Q: The target is the ApaG domain from Opitutae, with this sequence: MDEQGARSKPSPEGLFVTLDDLKYSYNPIHAPADKPHLFAYHLTIHNHAETSVTILARKWILEYEDGKMDVFEGDKVIGRTPELTPGQSFSYTSFHLVPGNAHARGAFHGVDAEGALFSVVIPEFKMTIPGDAACN

The starting binder is a nanobody, numbered sequentially along its chain: QVKLEESGGGLVQAGGSLRLSCAASGSTSSIKDVGWFRQAPGKEREFVADIILLLGVTYYADSVKGRFTIYRDNYKNTVYLQMNSLKPEDTAVYYCNAQTSSSGTDYWGQGTQVTVSS

In silico complex, binder last:
Amino acid sequence: MDEQGARSKPSPEGLFVTLDDLKYSYNPIHAPADKPHLFAYHLTIHNHAETSVTILARKWILEYEDGKMDVFEGDKVIGRTPELTPGQSFSYTSFHLVPGNAHARGAFHGVDAEGALFSVVIPEFKMTIPGDAACN
Amino acid sequence: QVKLEESGGGLVQAGGSLRLSCAASGSTSSIKDVGWFRQAPGKEREFVADIILLLGVTYYADSVKGRFTIYRDNYKNTVYLQMNSLKPEDTAVYYCNAQTSSSGTDYWGQGTQVTVSS
């Protein structure tokens, strides 16, 4: 697609996501035994577009060093479907539990003011267990 | 497989309080968050509150902020919704929902009726 093809992009121009924070903890007592590594992430969905959008769902792909993947998706974002008018943002904290080092990729899915479905990508982030995580 | 069982619903006068319980059983270690939703007759199910269990982070619908509190029992697989200053518009069937961290699968309870009379 040329420069005019960017106008038929998956999401409204100006709608984007930021990874604002990523924190590691080791939680073998409360986490599942096979996934004791917790990465808490803080995301913000920014609507710098000129139209309202409503976020309806999300999808995650966690890719591990051996090439295996966990894929999961669900309706809503933390039980909500936020409507973002121009200039609004929506922020939240959640987590991934992993057995080892992973790359996280994902997207939010929503509907724009005209009822058209879209996806907006989440910036890929690396979840790297600190060098002495086994000692923690 | 997760099983959720709500309790604590009932009839209460406006301004009163109720505490709902959501007891989880089965494969509960995989649960990421537990939330409450409600559905009044003829309306779509709407979000009320949610707690991210391992983080302790809570979220509320604007219509209930300051009146409802979601929290977990540290010793039980139970999440509570404390509902204060109840209004007739809070009348609904309240459902507990749990979402797992590994599959994104939602589990729902059977619902418990809350009726707020004037």
């Amino acid at each position: 697609m040329d420069e005019q093809g960017a106008r038929s992009k998956p999401s409204p121009e100006g709608l984007f996501v930021t990874l604002d924070d990523l924190k590691y903890s080791y939680n073998p007592i409360h986490a599942p035994a096979d996934k004791p590594h917790l990465f808490a992430y803080h995301l913000t969905i920014h609507n710098h577009a000129e139209t309202s959008v409503t976020i309806l769902a999300r999808k995650w792909i966690l890719e591990y060093e051996d090439g295996k993947m966990d894929v999961f998706e669900g309706d809503k974002v933390i039980g909500r479907t936020p409507e973002l008018t121009p200039g609004q943002s929506f922020s939240y904290t959640s987590f991934h539990l992993v057995p080892g080092n992973a790359h996280a990729r994902g997207a939010f899915h929503g509907v724009d003011a005209e009822g058209a479905l879209f996806s907006v990508v989440i910036p890929e982030f690396k979840m790297t267990i600190p060098g002495d995580a086994a000692c923690n | 497989q997760v099983k959720l069982e709500e309790s604590g619903g009932g009839l209460v006068q406006a301004g009163g309080s109720l505490r709902l319980s959501c007891a989880a059983s089965g494969s509960t270690s995989s649960i990421k968050d537990v939330g409450w939703f409600r559905q009044a007759p003829g309306k779509e199910r709407e979000f009320v509150a949610d707690i991210i269990l391992l983080l302790g982070v809570t979220y509320y619908a604007d219509s209930v902020k300051g009146r409802f509190t979601i929290y977990r029992d540290n010793y039980k697989n139970t999440v509570y919704l404390q509902m204060n200053s109840l209004k007739p518009e809070d009348t609904a069937v309240y459902y507990c929902n749990a979402q797992t961290s590994s599959s994104g699968t939602d589990y729902w309870g059977q619902g418990t009726q809350v009726t707020v009379s004037s």

A: All structures and binding effects discussed here are computed, not measured.

Q: What does p.Ile52Thr + p.Leu55Phe do in the binder's CDR2?

A: The mutant is predicted to bind more weakly. In the starting design, both residues rest against the target's Phe95, and Leu55 also meets Leu38, Ala40 and Ser94. The mutant has no reliable placement on the target. A smaller, polar threonine or a bulky ring could each spoil this largely hydrophobic fit.

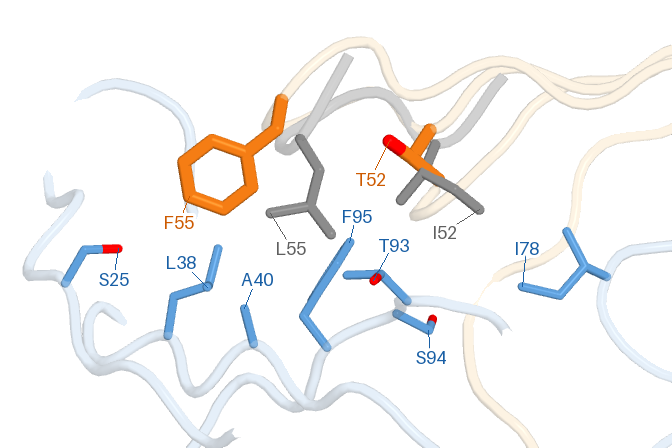
Binder swaps p.Ile52Thr + p.Leu55Phe overlaid on the earlier pose near target Leu38, Ala40 and Phe95, with old side chains gray, new ones orange and target residues blue. Each close-up shows one of several predicted models, with close polar atoms joined by dashes; the text goes by what most predictions agree on, which may be fewer bonds.

Q: And p.Leu54Asn, in the same loop?

A: Predicted affinity falls. Leu54 sits among the target's His30, Leu38, Phe95 and Leu97, and with asparagine there the complex cannot be modelled with confidence. An amide is probably a poor partner for this greasy patch.

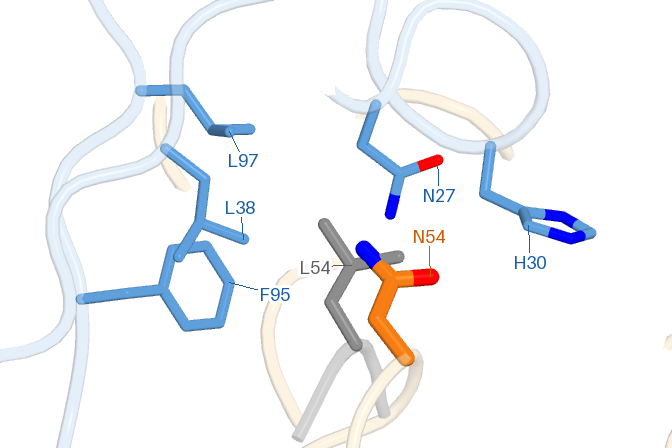
Binder swap p.Leu54Asn overlaid on the earlier pose by target His30, Leu38, Phe95 and Leu97.

Q: What about p.Leu55Ile in CDR2 + p.Ser102Thr in CDR3?

A: Predicted affinity is lower, so the starting design remains the current lead. Leu55 lies against the target's Leu38, Ala40, Ser94 and Phe95, while Ser102 only grazes its Phe72. Both swaps add a branch close to the backbone, but with no trustworthy pose for the mutant, neither can be singled out.

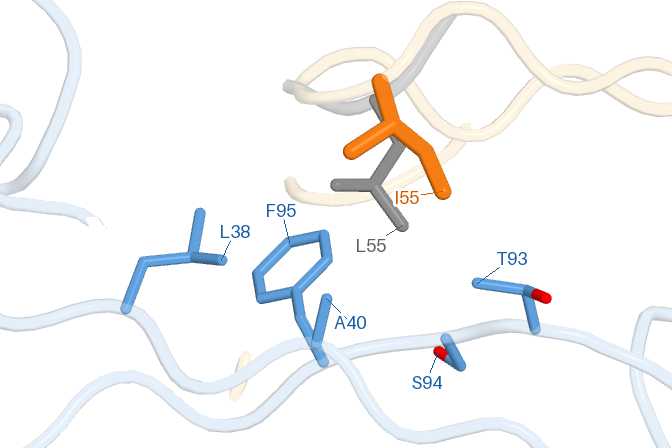
Binder swap p.Leu55Ile overlaid on the earlier pose by target Leu38, Ala40 and Phe95.

Q: How does p.Ile52Leu in CDR2 + p.Gly104Phe in CDR3 fare?

A: This mutant is predicted to bind more tightly and becomes the current lead. Gly104 hardly reaches the target's Glu73, whereas phenylalanine nestles against Arg58, Trp60, Phe72, Glu73 and Gly74. Leu52 keeps the contact with target Phe95 and adds Ser94, which binder Leu55 gives up, and binder Leu54 picks up target Ala31. A ring covering a vacant, partly aromatic surface is a plausible source of the gain, though Leu52 may contribute too.

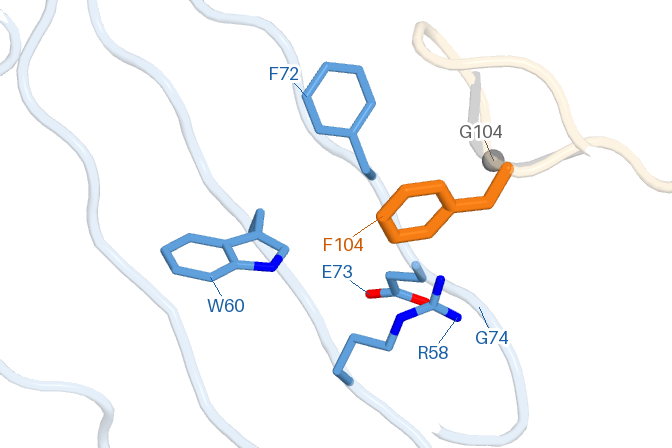
Binder swap p.Gly104Phe with target Arg58, Trp60, Phe72, Glu73 and Gly74.

Q: What happens with p.Gln99Glu in CDR3?

A: Predicted affinity rises, and the swap is kept. Gln99 donates or accepts a hydrogen bond at the target's Arg58, and glutamate turns that link into a salt bridge. The two side chains are nearly the same shape, so the negative charge is the likely benefit.

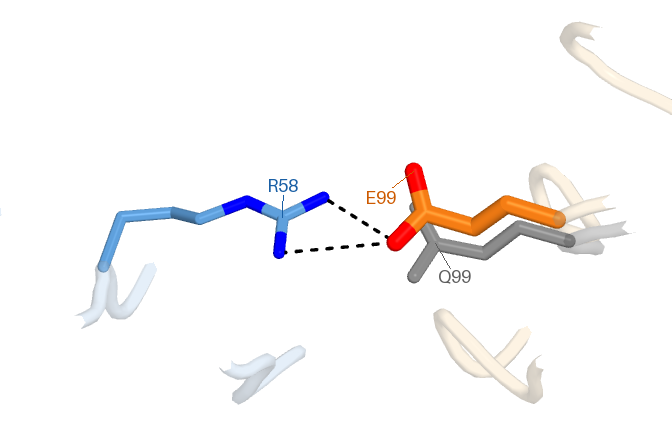
Binder swap p.Gln99Glu beside target Arg58.

Q: And p.Lys32Met in CDR1 + p.Leu55Ile in CDR2?

A: Predicted affinity is higher, and both swaps join the current lead. Lys32 touches the target's Phe95 and hydrogen-bonds to Ser94, but puts a positive charge near Arg58. Methionine keeps the Phe95 contact while shedding both the hydrogen bond and the repulsion. Ile55 holds target Leu38 and Phe95 but loses Ala40. Since Ile55 also appears in an earlier losing pair, charge relief is the more appealing explanation, although nothing isolates it.

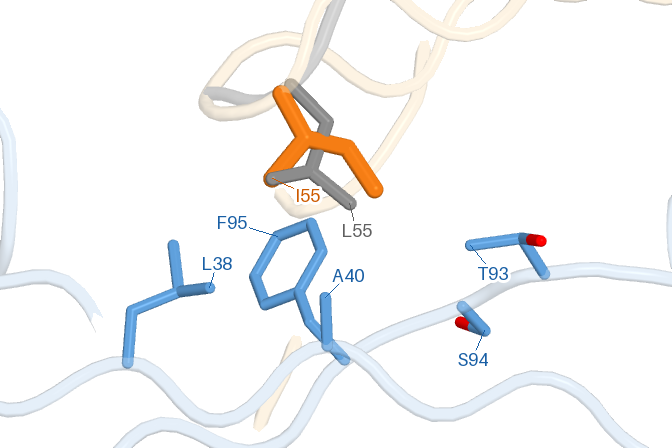
Binder swap p.Leu55Ile with target Leu38, Ala40 and Phe95.

Q: What comes of p.Leu54Tyr in CDR2 + p.Glu99Arg in CDR3?

A: The mutant is predicted to bind far more weakly. No dependable pose emerges. Arginine replaces the salt-bridge partner of target Arg58 with a like charge, and tyrosine may be too large for Leu54's place among target His30, Ala31, Leu38, Phe95 and Leu97. Either could be enough.

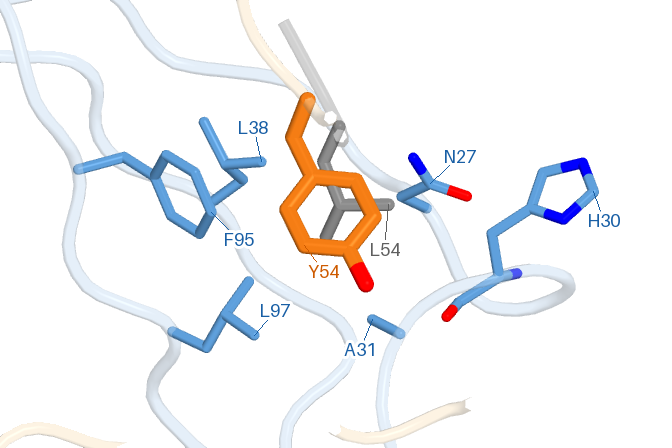
Binder swap p.Leu54Tyr overlaid on the earlier pose by target His30, Leu38, Phe95 and Leu97.

Q: How about p.Thr28Val in CDR1 + p.Asp106Glu in CDR3?

A: Predicted affinity rises, making this the current lead. Neither position is in steady contact with the target before or after, so the contacts do not explain the gain.

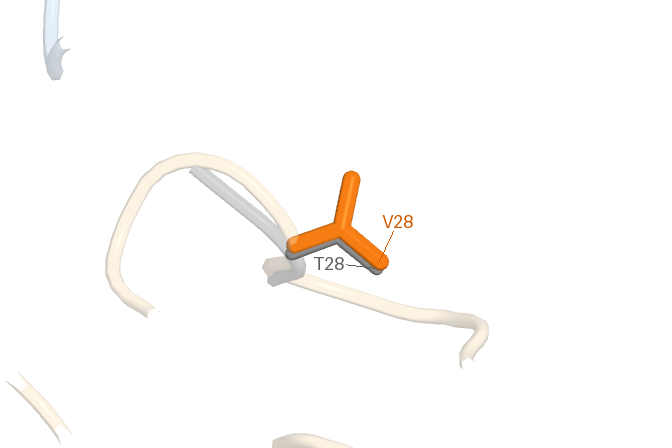
Binder swap p.Thr28Val, with no target residue near enough to draw.

Q: What does p.Leu52Ile in CDR2 + p.Ser103Ala in CDR3 do?

A: Predicted affinity falls sharply. The binder adopts a different pose, with residue 52 moving from the target's Ser94 and Phe95 to Leu38 and Ala40. Residue 103 loses its faint touch on target Phe72 and Glu73. Isoleucine does reach Phe95 in the starting design, so any misfit presumably depends on its surroundings, and the lost serine may matter as well.

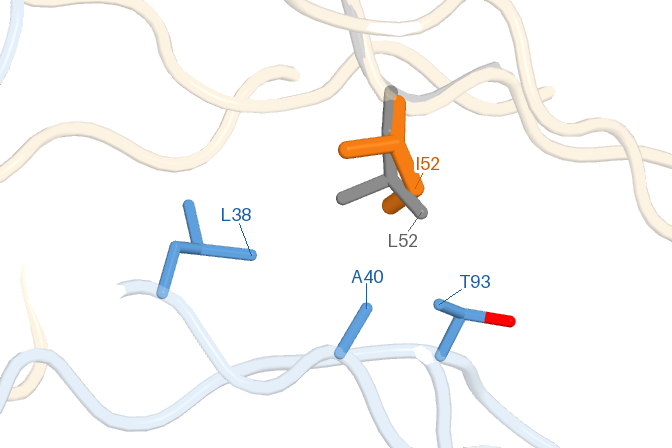
Binder swap p.Leu52Ile near target Leu38, Ala40 and Thr93, with the old binder overlaid on the new pose.

Q: And p.Leu52Trp + p.Val57Ile, both in CDR2?

A: Predicted affinity is much lower. Leu52 fits against the target's Ser94 and Phe95, while Val57 just brushes Thr93. With both enlarged, the binder's position becomes uncertain. Crowding by the big tryptophan ring is a reasonable guess, but Ile57 cannot be cleared.

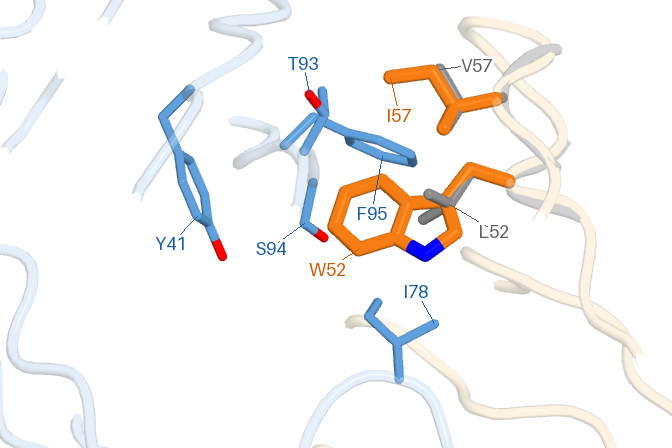
Binder swaps p.Leu52Trp + p.Val57Ile overlaid on the earlier pose by target Thr93, Ser94 and Phe95.

Q: What follows from p.Glu99Gln + p.Phe104Gly, which restores the starting residues at these CDR3 positions?

A: This mutant is predicted to bind much more weakly. The pose changes, and Gln99 leaves the target's Arg58 to hydrogen-bond with Ser94 and the Thr93 backbone and lean on Phe95. Gly104 merely skims Arg58, and the ring's broad contact is gone. The salt bridge and the ring together seem to hold CDR3 in place.

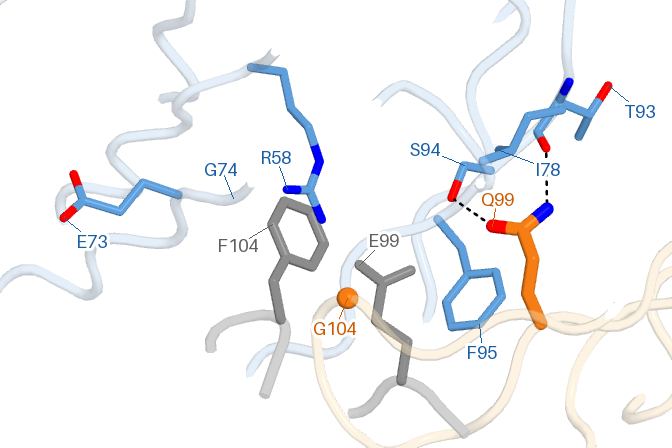
Binder swaps p.Glu99Gln + p.Phe104Gly with target Arg58, Glu73, Thr93, Ser94 and Phe95.

Q: What about p.Ser29Pro in CDR1?

A: Predicted affinity is about the same, and the swap is not kept. Ser29 lightly touches the target's His30, Ala31 and Pro32, while proline settles against Pro32. Firmer contact with this target loop apparently adds little.

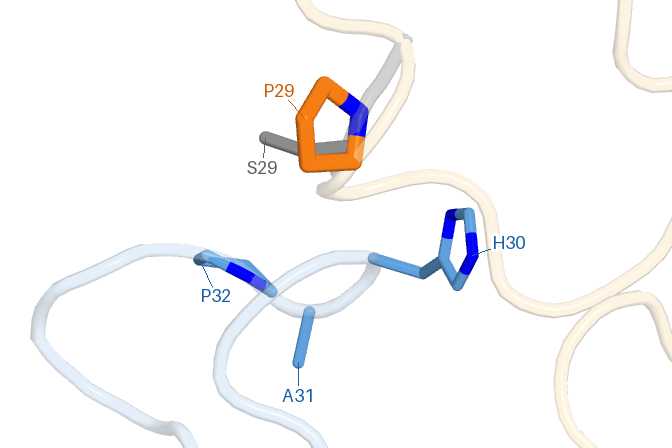
Binder swap p.Ser29Pro beside target His30, Ala31 and Pro32.

Q: How does p.Ser103Thr + p.Phe104Val in CDR3 turn out?

A: Predicted affinity falls steeply. Valine still meets the target's Phe72 and Glu73 but misses Arg58, Trp60 and Gly74, and Thr103 loses the serine's slight contact. Elsewhere, binder Phe37 parts from target Gly79, and binder Asp50 from target Ile78. Valine is probably too short to replace the ring, though the threonine may share the blame.

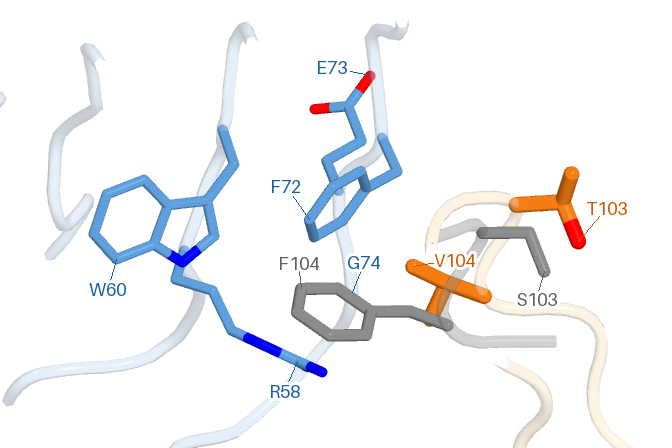
Binder swaps p.Ser103Thr + p.Phe104Val with target Arg58, Trp60, Phe72 and Glu73.

Q: And p.Ile55Glu in CDR2 + p.Ser102Val in CDR3?

A: Predicted affinity is far lower. In the current lead, Ile55 lies against the target's Leu38 and Phe95, and Ser102 hydrogen-bonds to the backbone of target Leu97. The mutant yields no credible arrangement. Glutamate would bring a charge to a hydrophobic surface, and valine has no hydroxyl to offer, so both are suspect.

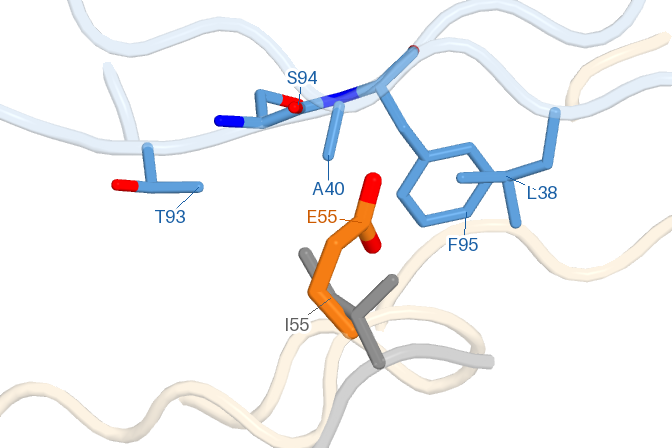
Binder swap p.Ile55Glu overlaid on the earlier pose by target Leu38, Ala40 and Phe95.

Q: What does p.Ser102Ala + p.Ser103Gly do in CDR3?

A: The mutant is predicted to bind more weakly. Ala102 loses the hydrogen bond to the target's Leu97 backbone, Gly103 still grazes Phe72 and Glu73, and binder Asp50 slips off target Ile78. The missing hydrogen bond or a floppier loop could be responsible. A hydroxyl alone may not suffice at 102, since the pair containing threonine there also loses.

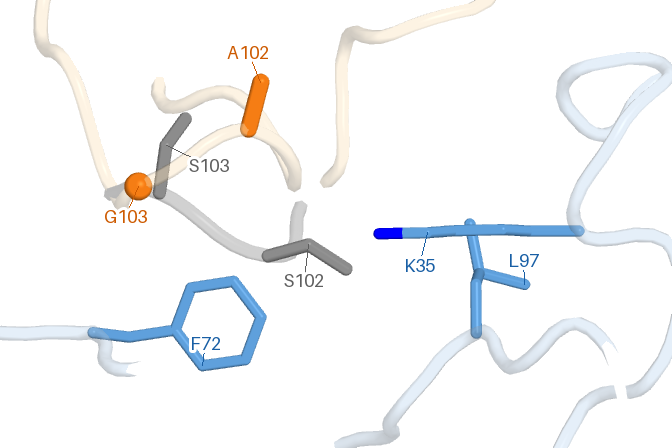
Binder swaps p.Ser102Ala + p.Ser103Gly near target Lys35, Phe72 and Leu97.

Q: Which design is best overall?

A: It is the current lead, carrying p.Thr28Val + p.Lys32Met + p.Ile52Leu + p.Leu55Ile + p.Gln99Glu + p.Gly104Phe + p.Asp106Glu. It is predicted to bind far more tightly than the start, with a confidently modelled interface.

Its sequence is: QVKLEESGGGLVQAGGSLRLSCAASGSVSSIMDVGWFRQAPGKEREFVADILLLIGVTYYADSVKGRFTIYRDNYKNTVYLQMNSLKPEDTAVYYCNAETSSSFTEYWGQGTQVTVSS

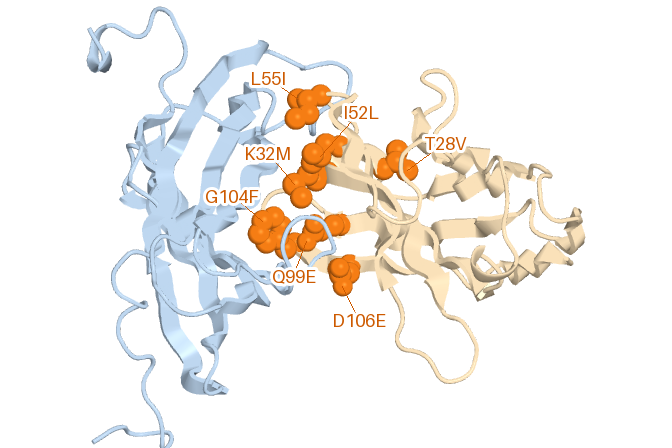
The final complex, with the target pale blue, the binder pale orange and side chains that differ from the start as orange spheres.

Q: What does this target want from a binder?

A: The predictions favor medium-sized hydrophobic side chains around the target's Phe95, supplied by binder Met32, Leu52, Leu54 and Ile55, with the last two also covering target Leu38. Near target Arg58 they favor a negative charge at binder position 99, an aromatic ring at 104 that also reaches target Trp60 and Phe72, and probably a neutral residue at 32.

Serine looks safest at binder positions 102 and 103, the former bonding to the target's Leu97 backbone, though neither is changed alone. Binder Phe37, Phe47, Asp50, Tyr59 and Tyr60 cover the target's Ile78 to Arg80 loop, with Tyr59 also reaching Tyr92 and Thr93, but no swap tests them.

The predictions argue against polar, charged or bulky aromatic replacements at binder positions 52, 54 and 55, positive charge facing target Arg58, and a small side chain at 104. Most of these warnings come from paired swaps, so the clearest single lessons are leucine over asparagine at 54 and glutamate over glutamine at 99.